Designing a minibinder against acyl-coenzyme A thioesterase 13

How does a small protein grip a surface that is part exposed backbone, part hydrocarbon and part charge? Every polar group it covers gives up water and needs a new partner. That is the problem posed by this site on acyl-coenzyme A thioesterase 13 from Petrosaviidae, where a strand edge lies beside helices and loops.

Here is the target: MAKLTGRGSNGGATNEALREWRHHGSKLYDAFTVSGLRVDAIQPGRVLCSFTIPPRLTNASSKRMHGGAVASLVDLVGSAVFFAGGSPKTGVTVEITVSYLDAAHANEEIEIEARVLGIGETTGCVTVEVRRKGTGEVLAHGRITKYLAVSSKL

And here is the starting binder, 90 residues long: GITFTEEDFEEEAEEFEEAFLAILRRDLGADLDVLPAMTFTQTGPNTYTGTKNLVVLDDDGEEVTLSVHFTLSIDGGVIRFDFRLVELDN

Backbone model:
């Protein structure tokens, strides 16, 4: 079972949001915790994570983190913020957009910050910003739209 | 900015496919037997697109065809990847 190691969390709301995230997204959360994703803060409608880029997630020639790996982090942290936004479910992703502005390399540390834009009865939208830790340079920006009106037994 | 070469595209395509497949498996809840290959076709000066159809079962056991659209756009050192899921009988 993966362990949460966040520091500087914002109190009791953080603990409740972590429990909900673990309950609904545990397989993805466990997979990325093994890969080095750390939760630094959970607040209503906001999740902040840190990640140290392992060499296995970089392309061979440039050593840049793969665009697909960045998209996976956007998806994971962006989906988690739905729980911090009060949604009991994450539904089905009907749109994800990632803009890549700059790259990071193996062994660098990045921040991934997700925020709720809006959660209605049938639709939810969140944004995700990926930054180089320390400098604050924005590396990528994502948006995820979910269709929430599905009661799935899948 | 990012310079995105033909070599980068060939190397990155597999990783985009892996991320994309993981999203589909999580959201659709099925062990999908179809592995969509990401084949990008140039549809504009700096735009590459692809579409893949998937057949899944709804709650009643009936087949539903979903269309997955993806776009890679390159503009002045900024790369944008878009993914969109559409049901075909809309």
């Amino acid at each position: 079972m993966a362990k949460l190691t966040g520091r500087g969390s914002n109190g009791g709301a953080t603990n409740e949001a972590l429990r909900e995230w673990r309950h609904h997204g545990s397989k993805l959360y466990d997979a990325f915790t093994v890969s080095g994703l750390r939760v630094d803060a959970i607040q209503p409608g906001r999740v902040l994570c840190s990640f140290t880029i392992p060499p296995r997630l970089t392309n061979a020639s440039s050593k840049r983190m793969h665009g697909g790996a960045v998209a996976s982090l956007v998806d994971l942290v962006g989906s988690a913020v739905f729980f911090a936004g009060g949604s009991p479910k994450t539904g089905v992703t009907v749109e994800i957009t990632v803009s890549y502005l700059d790259a990071a390399h193996a062994n660098e540390e990045i921040e991934i910050e997700a925020r709720v834009l809006g959660i209605g009865e049938t639709t939810g939208c969140v944004t995700v910003e990926v930054r180089r830790k320390g400098t604050g340079e924005v590396l990528a920006h994502g948006r995820i739209t979910k269709y929430l009106a599905v009661s799935s037994k899948l | 900015g990012i310079t995105f070469t033909e070599e980068d595209f060939e190397e990155e395509a597999e990783e985009f496919e892996e991320a994309f497949l993981a999203i589909l498996r999580r959201d659709l809840g099925a062990d999908l037997d179809v592995l969509p290959a990401m084949t990008f076709t140039q549809t504009g000066p700096n735009t590459y697109t692809g579409t893949k159809n998937l057949v899944v079962l709804d709650d009643d056991g009936e087949e539903v065809t979903l269309s997955v659209h993806f776009t890679l756009s390159i503009d002045g050192g900024v790369i944008r990847f878009d993914f969109r899921l559409v049901e075909l009988d809309n």

The binder's fourth strand pairs with the target's backbone from Val94 to Tyr100, while its first helix runs past the target's His66, Gly68 and Asp75. Every structure, and every gain, loss or tie, is an estimate from computation rather than a measurement. At each step a script mutates the binder, and we compare the result with the parent sequence, the best design so far.

We begin with Ile2Leu and Leu28Phe, which together are predicted to be harmless. In the binder's opening loop, Leu2 keeps isoleucine's contacts with the target's Tyr100, Leu101 and Asp102 and adds Ala103. On the helix, Phe28 reaches the target's Val92, but the binder's Asp27 loses a hydrogen bond to Thr93. These changes may offset each other, and the parent sequence stays.

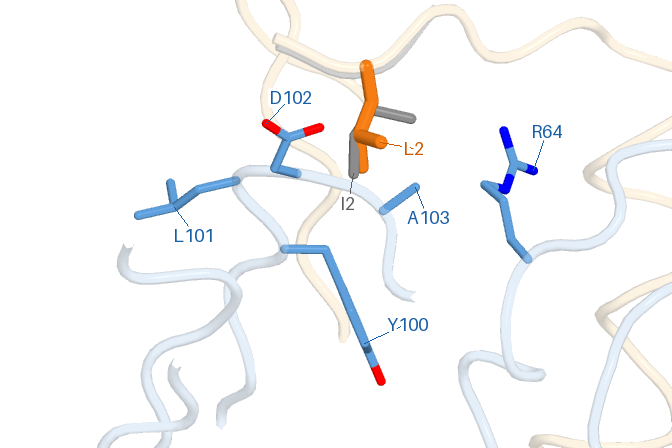
Ile2Leu near the target's Arg64 and Tyr100 to Ala103, with the old side chain gray, the new one orange and target residues blue. Throughout, dashed lines are the polar contacts of just the one model drawn; the text goes by what most predictions agree on, which may be fewer bonds.

Phe16Thr with Arg80Thr is predicted to leave binding about the same. The small Thr16 largely gives up the ring's packing against the target's Gly67, Gly68 and Tyr100. On the strand, Thr80 trades contact with the target's Thr97 for a hydrogen bond to Ser99. The binder's Phe20 also finds Ile96, perhaps compensating. Neither mutation is kept.

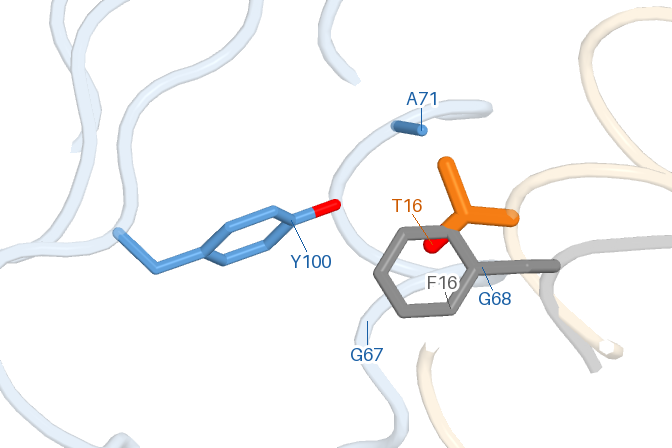
Phe16Thr beside the target's Gly67, Gly68, Ala71 and Tyr100.

Next come Glu11Tyr and Glu15Asp, both on the helix, and the calculation disfavors them. Residue 11 leaves the target's Asn59 to lie against His66, Gly67 and Tyr100, and Asp15 adds a hydrogen bond to His66. However, the binder's Ile2 loses its hold on Tyr100, Leu101 and Asp102. The new ring may gain its contacts at that loop's expense.

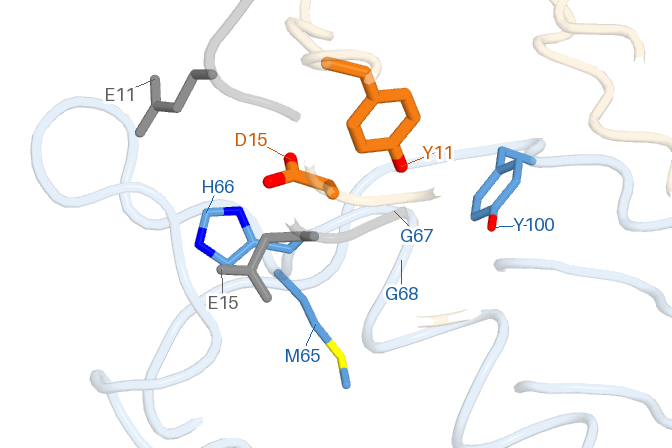
Glu11Tyr and Glu15Asp by the target's His66, Gly67 and Tyr100, with the old binder laid onto the new pose.

Arg26Lys and Leu28Val are predicted to weaken binding. Lysine keeps the salt bridge to the target's Asp75 and touches His24, but lacks arginine's hydrogen bond to Thr93. Arginine's broad guanidinium group is plausibly better at serving two partners at once. Val28, like the leucine before it, makes no lasting contact, though we cannot rule out a contribution from it.

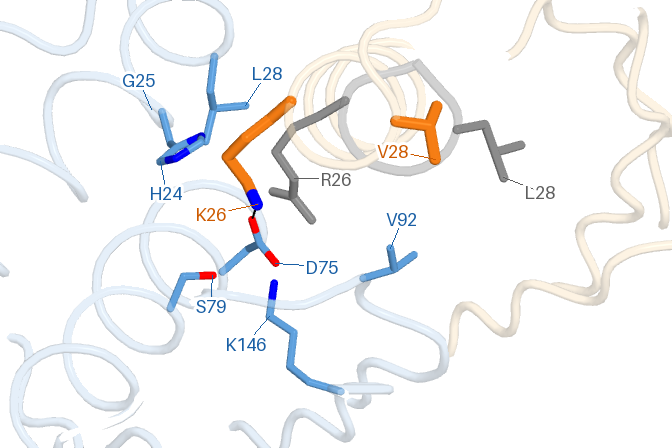
Arg26Lys and Leu28Val near the target's His24, Asp75, Val92 and Lys146.

The combination of Ala19Ser and Phe81Leu is predicted to be harmful. Ser19 still sits against the target's Gly68 and adds hydrogen bonds to that backbone and to Ser72. Leu81 preserves the strand pairing with Val98, but the binder's Arg26 and Phe83 both lose contacts with Thr93. A smaller side chain at 81 may loosen the packing nearby, outweighing the new bonds.

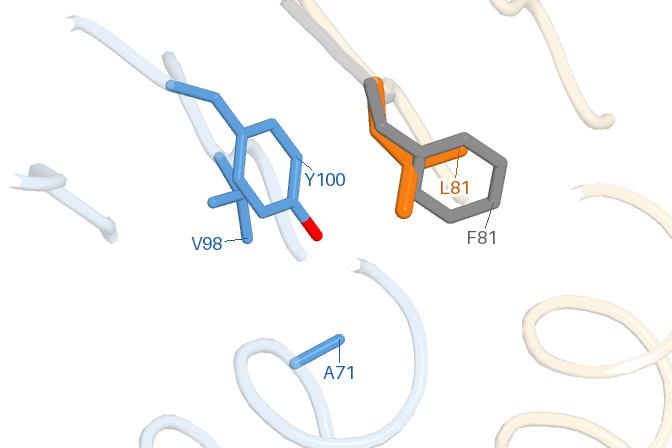
Phe81Leu beside the target's Ala71, Val98 and Tyr100.

With Ile23Ser and Val78Trp, predicted binding is greatly impaired. On the helix, Ser23 replaces packing against the target's Asp75 with a hydrogen bond to it. On the strand, Trp78 extends valine's contact with Leu101 to Ser99. The binder's Arg26 again lets go of Thr93. Lost nonpolar bulk at 23 could be responsible, as could awkward bulk at 78.

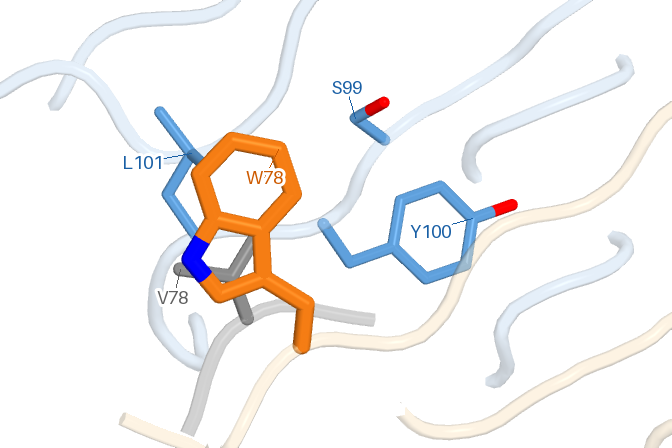
Val78Trp alongside the target's Ser99, Tyr100 and Leu101.

Glu12Tyr and Ile79Thr are disfavored by the calculation. Glu12 hydrogen-bonds to the target's His66 and the backbone of Gly67, whereas tyrosine finds no stable partner. Thr79 keeps both the backbone bond and the packing with Tyr100, although it offers less hydrocarbon. The binder's Asp8 also loses its salt bridge to Arg64, suggesting that this end of the helix is less well anchored.

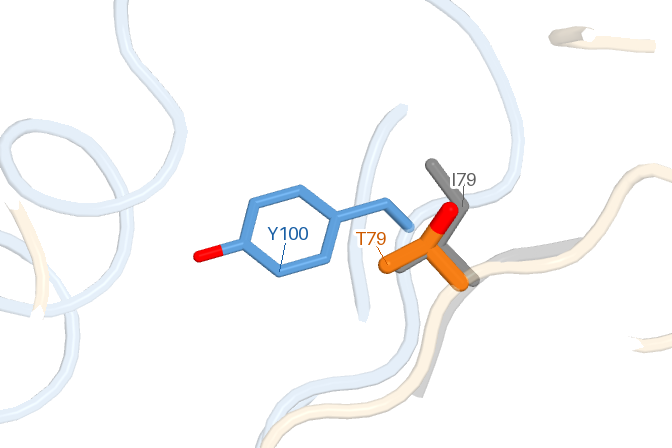
Ile79Thr against the target's Tyr100.

Now take Gly1Gln and Leu85Phe, a pair predicted to be very harmful. The binder's first residue only grazes the target either way. Leu85, however, packs against the target's Val94 and shares a backbone hydrogen bond with it, and Phe85 keeps neither. In this variant the end of the strand pairing appears to come undone, which may explain the loss.

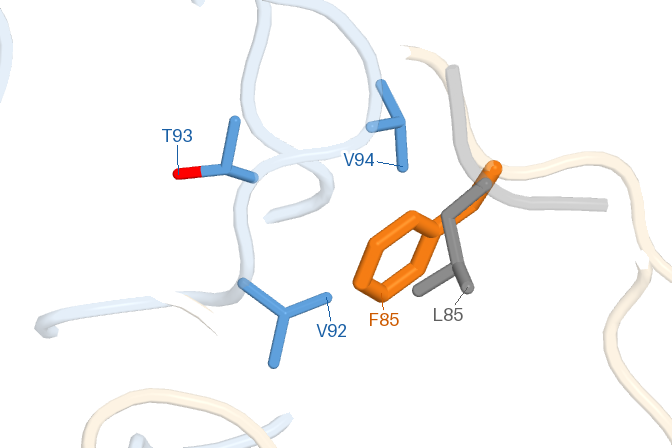
Leu85Phe near the target's Val92, Thr93 and Val94.

Glu15Ser with Ala30Asp is predicted to strengthen binding. Ser15 keeps glutamate's contact with the target's His66 and adds a hydrogen bond to the backbone of Gly68; a short hydroxyl side chain suits so close an approach. In a binder loop, Asp30 forms a salt bridge with the target's Lys27, where alanine had no regular partner. Either could supply the gain, and both enter the parent sequence.

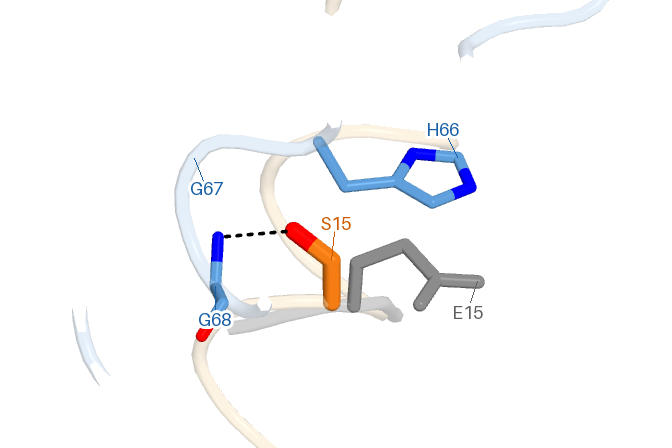
Glu15Ser beside the target's His66, Gly67 and Gly68.

Against this new parent sequence, Ile23Arg and Asp27Thr are strongly disfavored by the calculation. In the parent, Ile23 rests on the target's Asp75, while Asp27 touches Val92 and hydrogen-bonds to Thr93 and the backbone of Lys153. The variant cannot be placed reliably on the target, so we have no new contacts to interpret. Disturbing both helix positions may remove too much support.

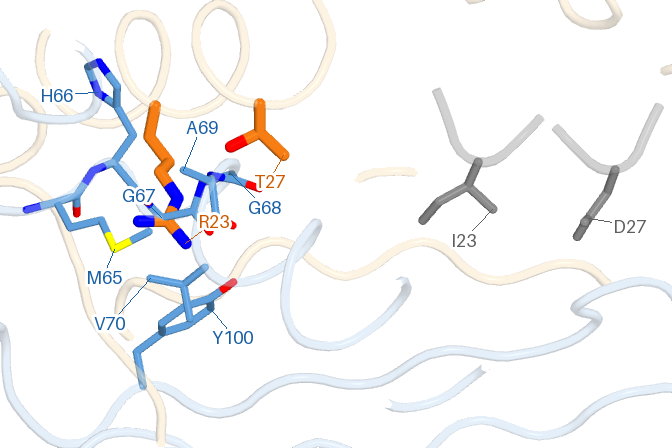
Asp27Thr and Ile23Arg, with the variant laid onto the earlier design's pose and the target's Met65 to Val70 and Tyr100 drawn.

Phe81Trp and Leu85Phe, both on the strand, are predicted to impair binding. Trp81 adds packing against the target's Ala71 and Val98. This time Phe85 keeps the backbone bond to Val94, although its packing shifts to Thr93. Farther off, the binder's Ile2 and Asp8 lose contacts with Arg64 and Ser61. The larger rings may nudge the binder out of position even with its strand still paired.

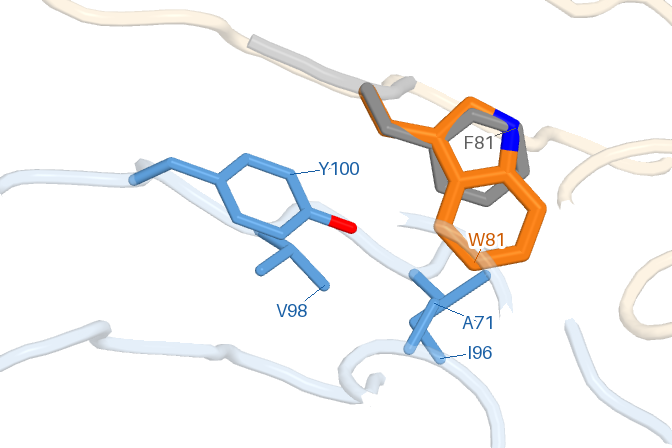
Phe81Trp among the target's Ala71, Ile96, Val98 and Tyr100.

The calculation favors Leu28Phe together with Ile79Met. Phe28 settles against the target's Val92, which leucine only brushes. Met79 retains isoleucine's backbone bond and packing with Tyr100, and its flexible chain may fit that ring more comfortably. Since Leu28Phe brought no net gain alongside Ile2Leu, we cannot credit it alone. Both mutations are carried forward.

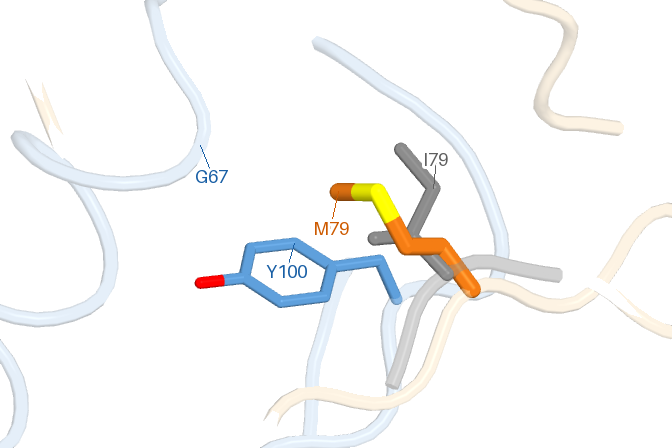
Ile79Met next to the target's Gly67 and Tyr100.

Ile2Leu and Phe16His are predicted to be harmless. Leu2 stays on the target's Tyr100 and Asp102, exchanging Leu101 and Ala103 for Arg64. His16 preserves the ring packing on Gly67, Gly68 and Tyr100 and adds a hydrogen bond to that tyrosine. The bond may merely repay the cost of taking histidine out of water. The parent sequence is unchanged.

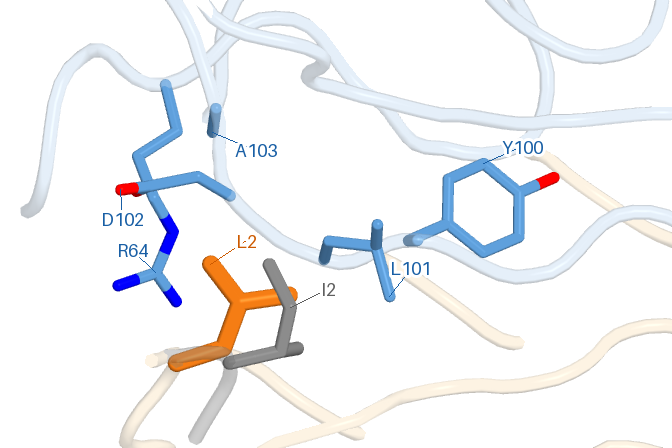
Ile2Leu by the target's Arg64 and Tyr100 to Ala103.

For Ser15His with Met79Gly, the prediction is weaker binding. His15 hydrogen-bonds to the target's His66 but gives up serine's contacts with Gly68. Gly79 keeps the backbone bond to Tyr100, yet has no side chain to lay against the ring, and glycine generally destabilizes strands. The binder's Ile2 also slips off Tyr100. Either mutation could account for the decline.

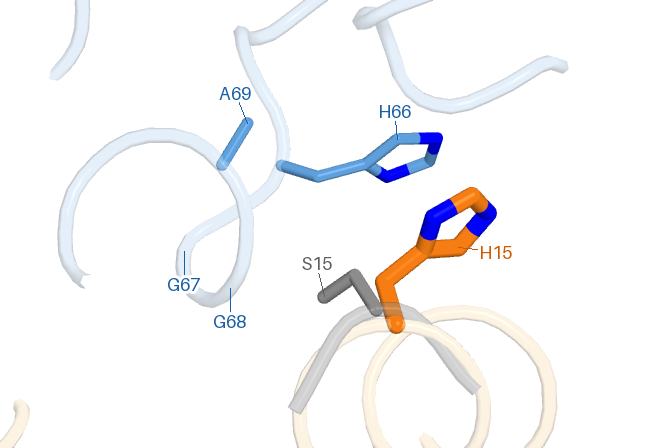
Ser15His near the target's His66, Gly67, Gly68 and Ala69.

Ile23Arg and Gly77Ile are predicted to be harmful. Arg23 forms a salt bridge with the target's Asp75 and hydrogen bonds with Ser79 and Thr93, but abandons isoleucine's packing on Ile96 and brings positive charge close to Lys146. Those costs may exceed the gains. Residue 77 scarcely meets the target in either form, although a branched side chain could strain its loop.

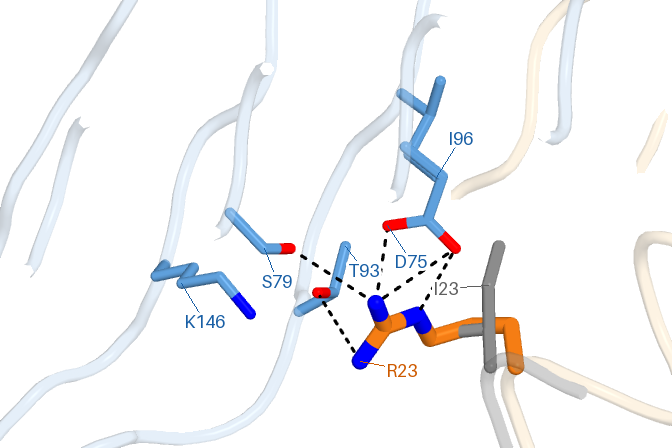
Ile23Arg among the target's Asp75, Ser79, Thr93, Ile96 and Lys146.

Gly77Met with Arg84Met is predicted to weaken binding greatly. Before and after, loop residue 77 only skims the target's Tyr100 and Leu101, and strand residue 84 only skims Val94 and Glu95. The binder's Asp8 loses its hydrogen bond to Ser61, but the contacts do not explain so large a drop. An effect on the binder's own fold is possible.

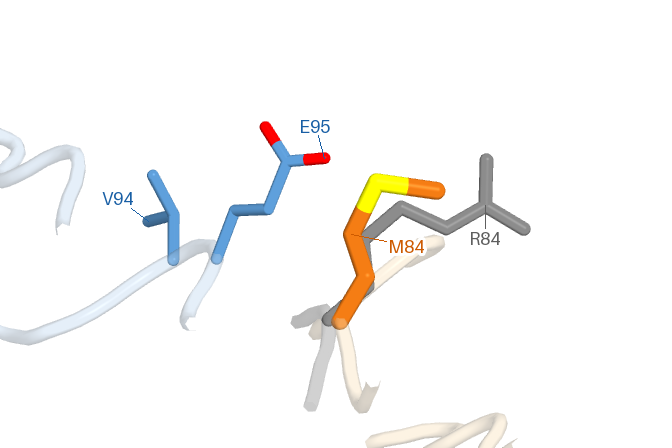
Arg84Met beside the target's Val94 and Glu95.

The best design overall therefore carries Glu15Ser, Leu28Phe, Ala30Asp and Ile79Met. It is predicted to bind far better than the start, with a confidently modelled interface. The salt bridge from Asp30 does not persist in its model, where the binder's Asp31 pairs with the target's Lys153.

Its sequence is: GITFTEEDFEEEAESFEEAFLAILRRDFGDDLDVLPAMTFTQTGPNTYTGTKNLVVLDDDGEEVTLSVHFTLSIDGGVMRFDFRLVELDN

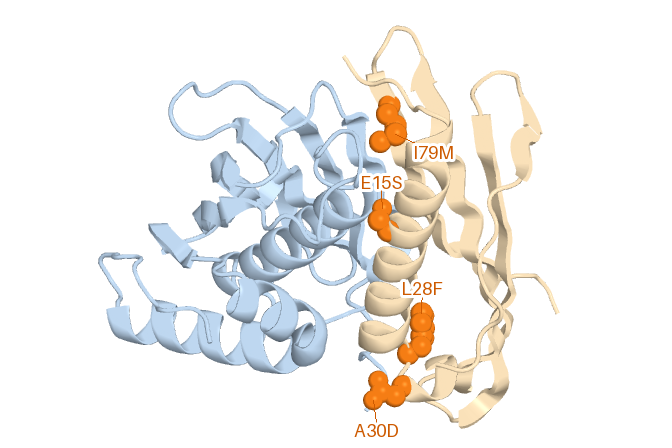
The whole final complex, with the target pale blue, the binder pale orange and side chains that differ from the start as orange spheres.

So what does this target want? Mutations came in pairs, so preferences at single positions are inferences. The predictions favor a strand whose residues 79, 81, 83 and 85 pair with the target's Tyr100, Val98, Ile96 and Val94. They favor nonpolar side chains of fitting size there: methionine at 79, phenylalanine at 81 and leucine at 85.

Along the binder's helix, they favor glutamate at 12 and a small serine at 15, facing the target's His66 to Gly68. Farther along, they favor isoleucine at 23 against Ile96, arginine at 26 linking Asp75 and Thr93, aspartate at 27 holding Thr93, and phenylalanine at 28 on Val92. Binder positions 2, 16 and 80 appear more tolerant.

The calculations argue against polar replacements at binder position 23, small residues at 79, bulky rings at 11, 12, 78 and 85, and replacing Gly77. Above all, they caution against adding a hydrogen bond or a larger ring at the expense of contacts that already fit.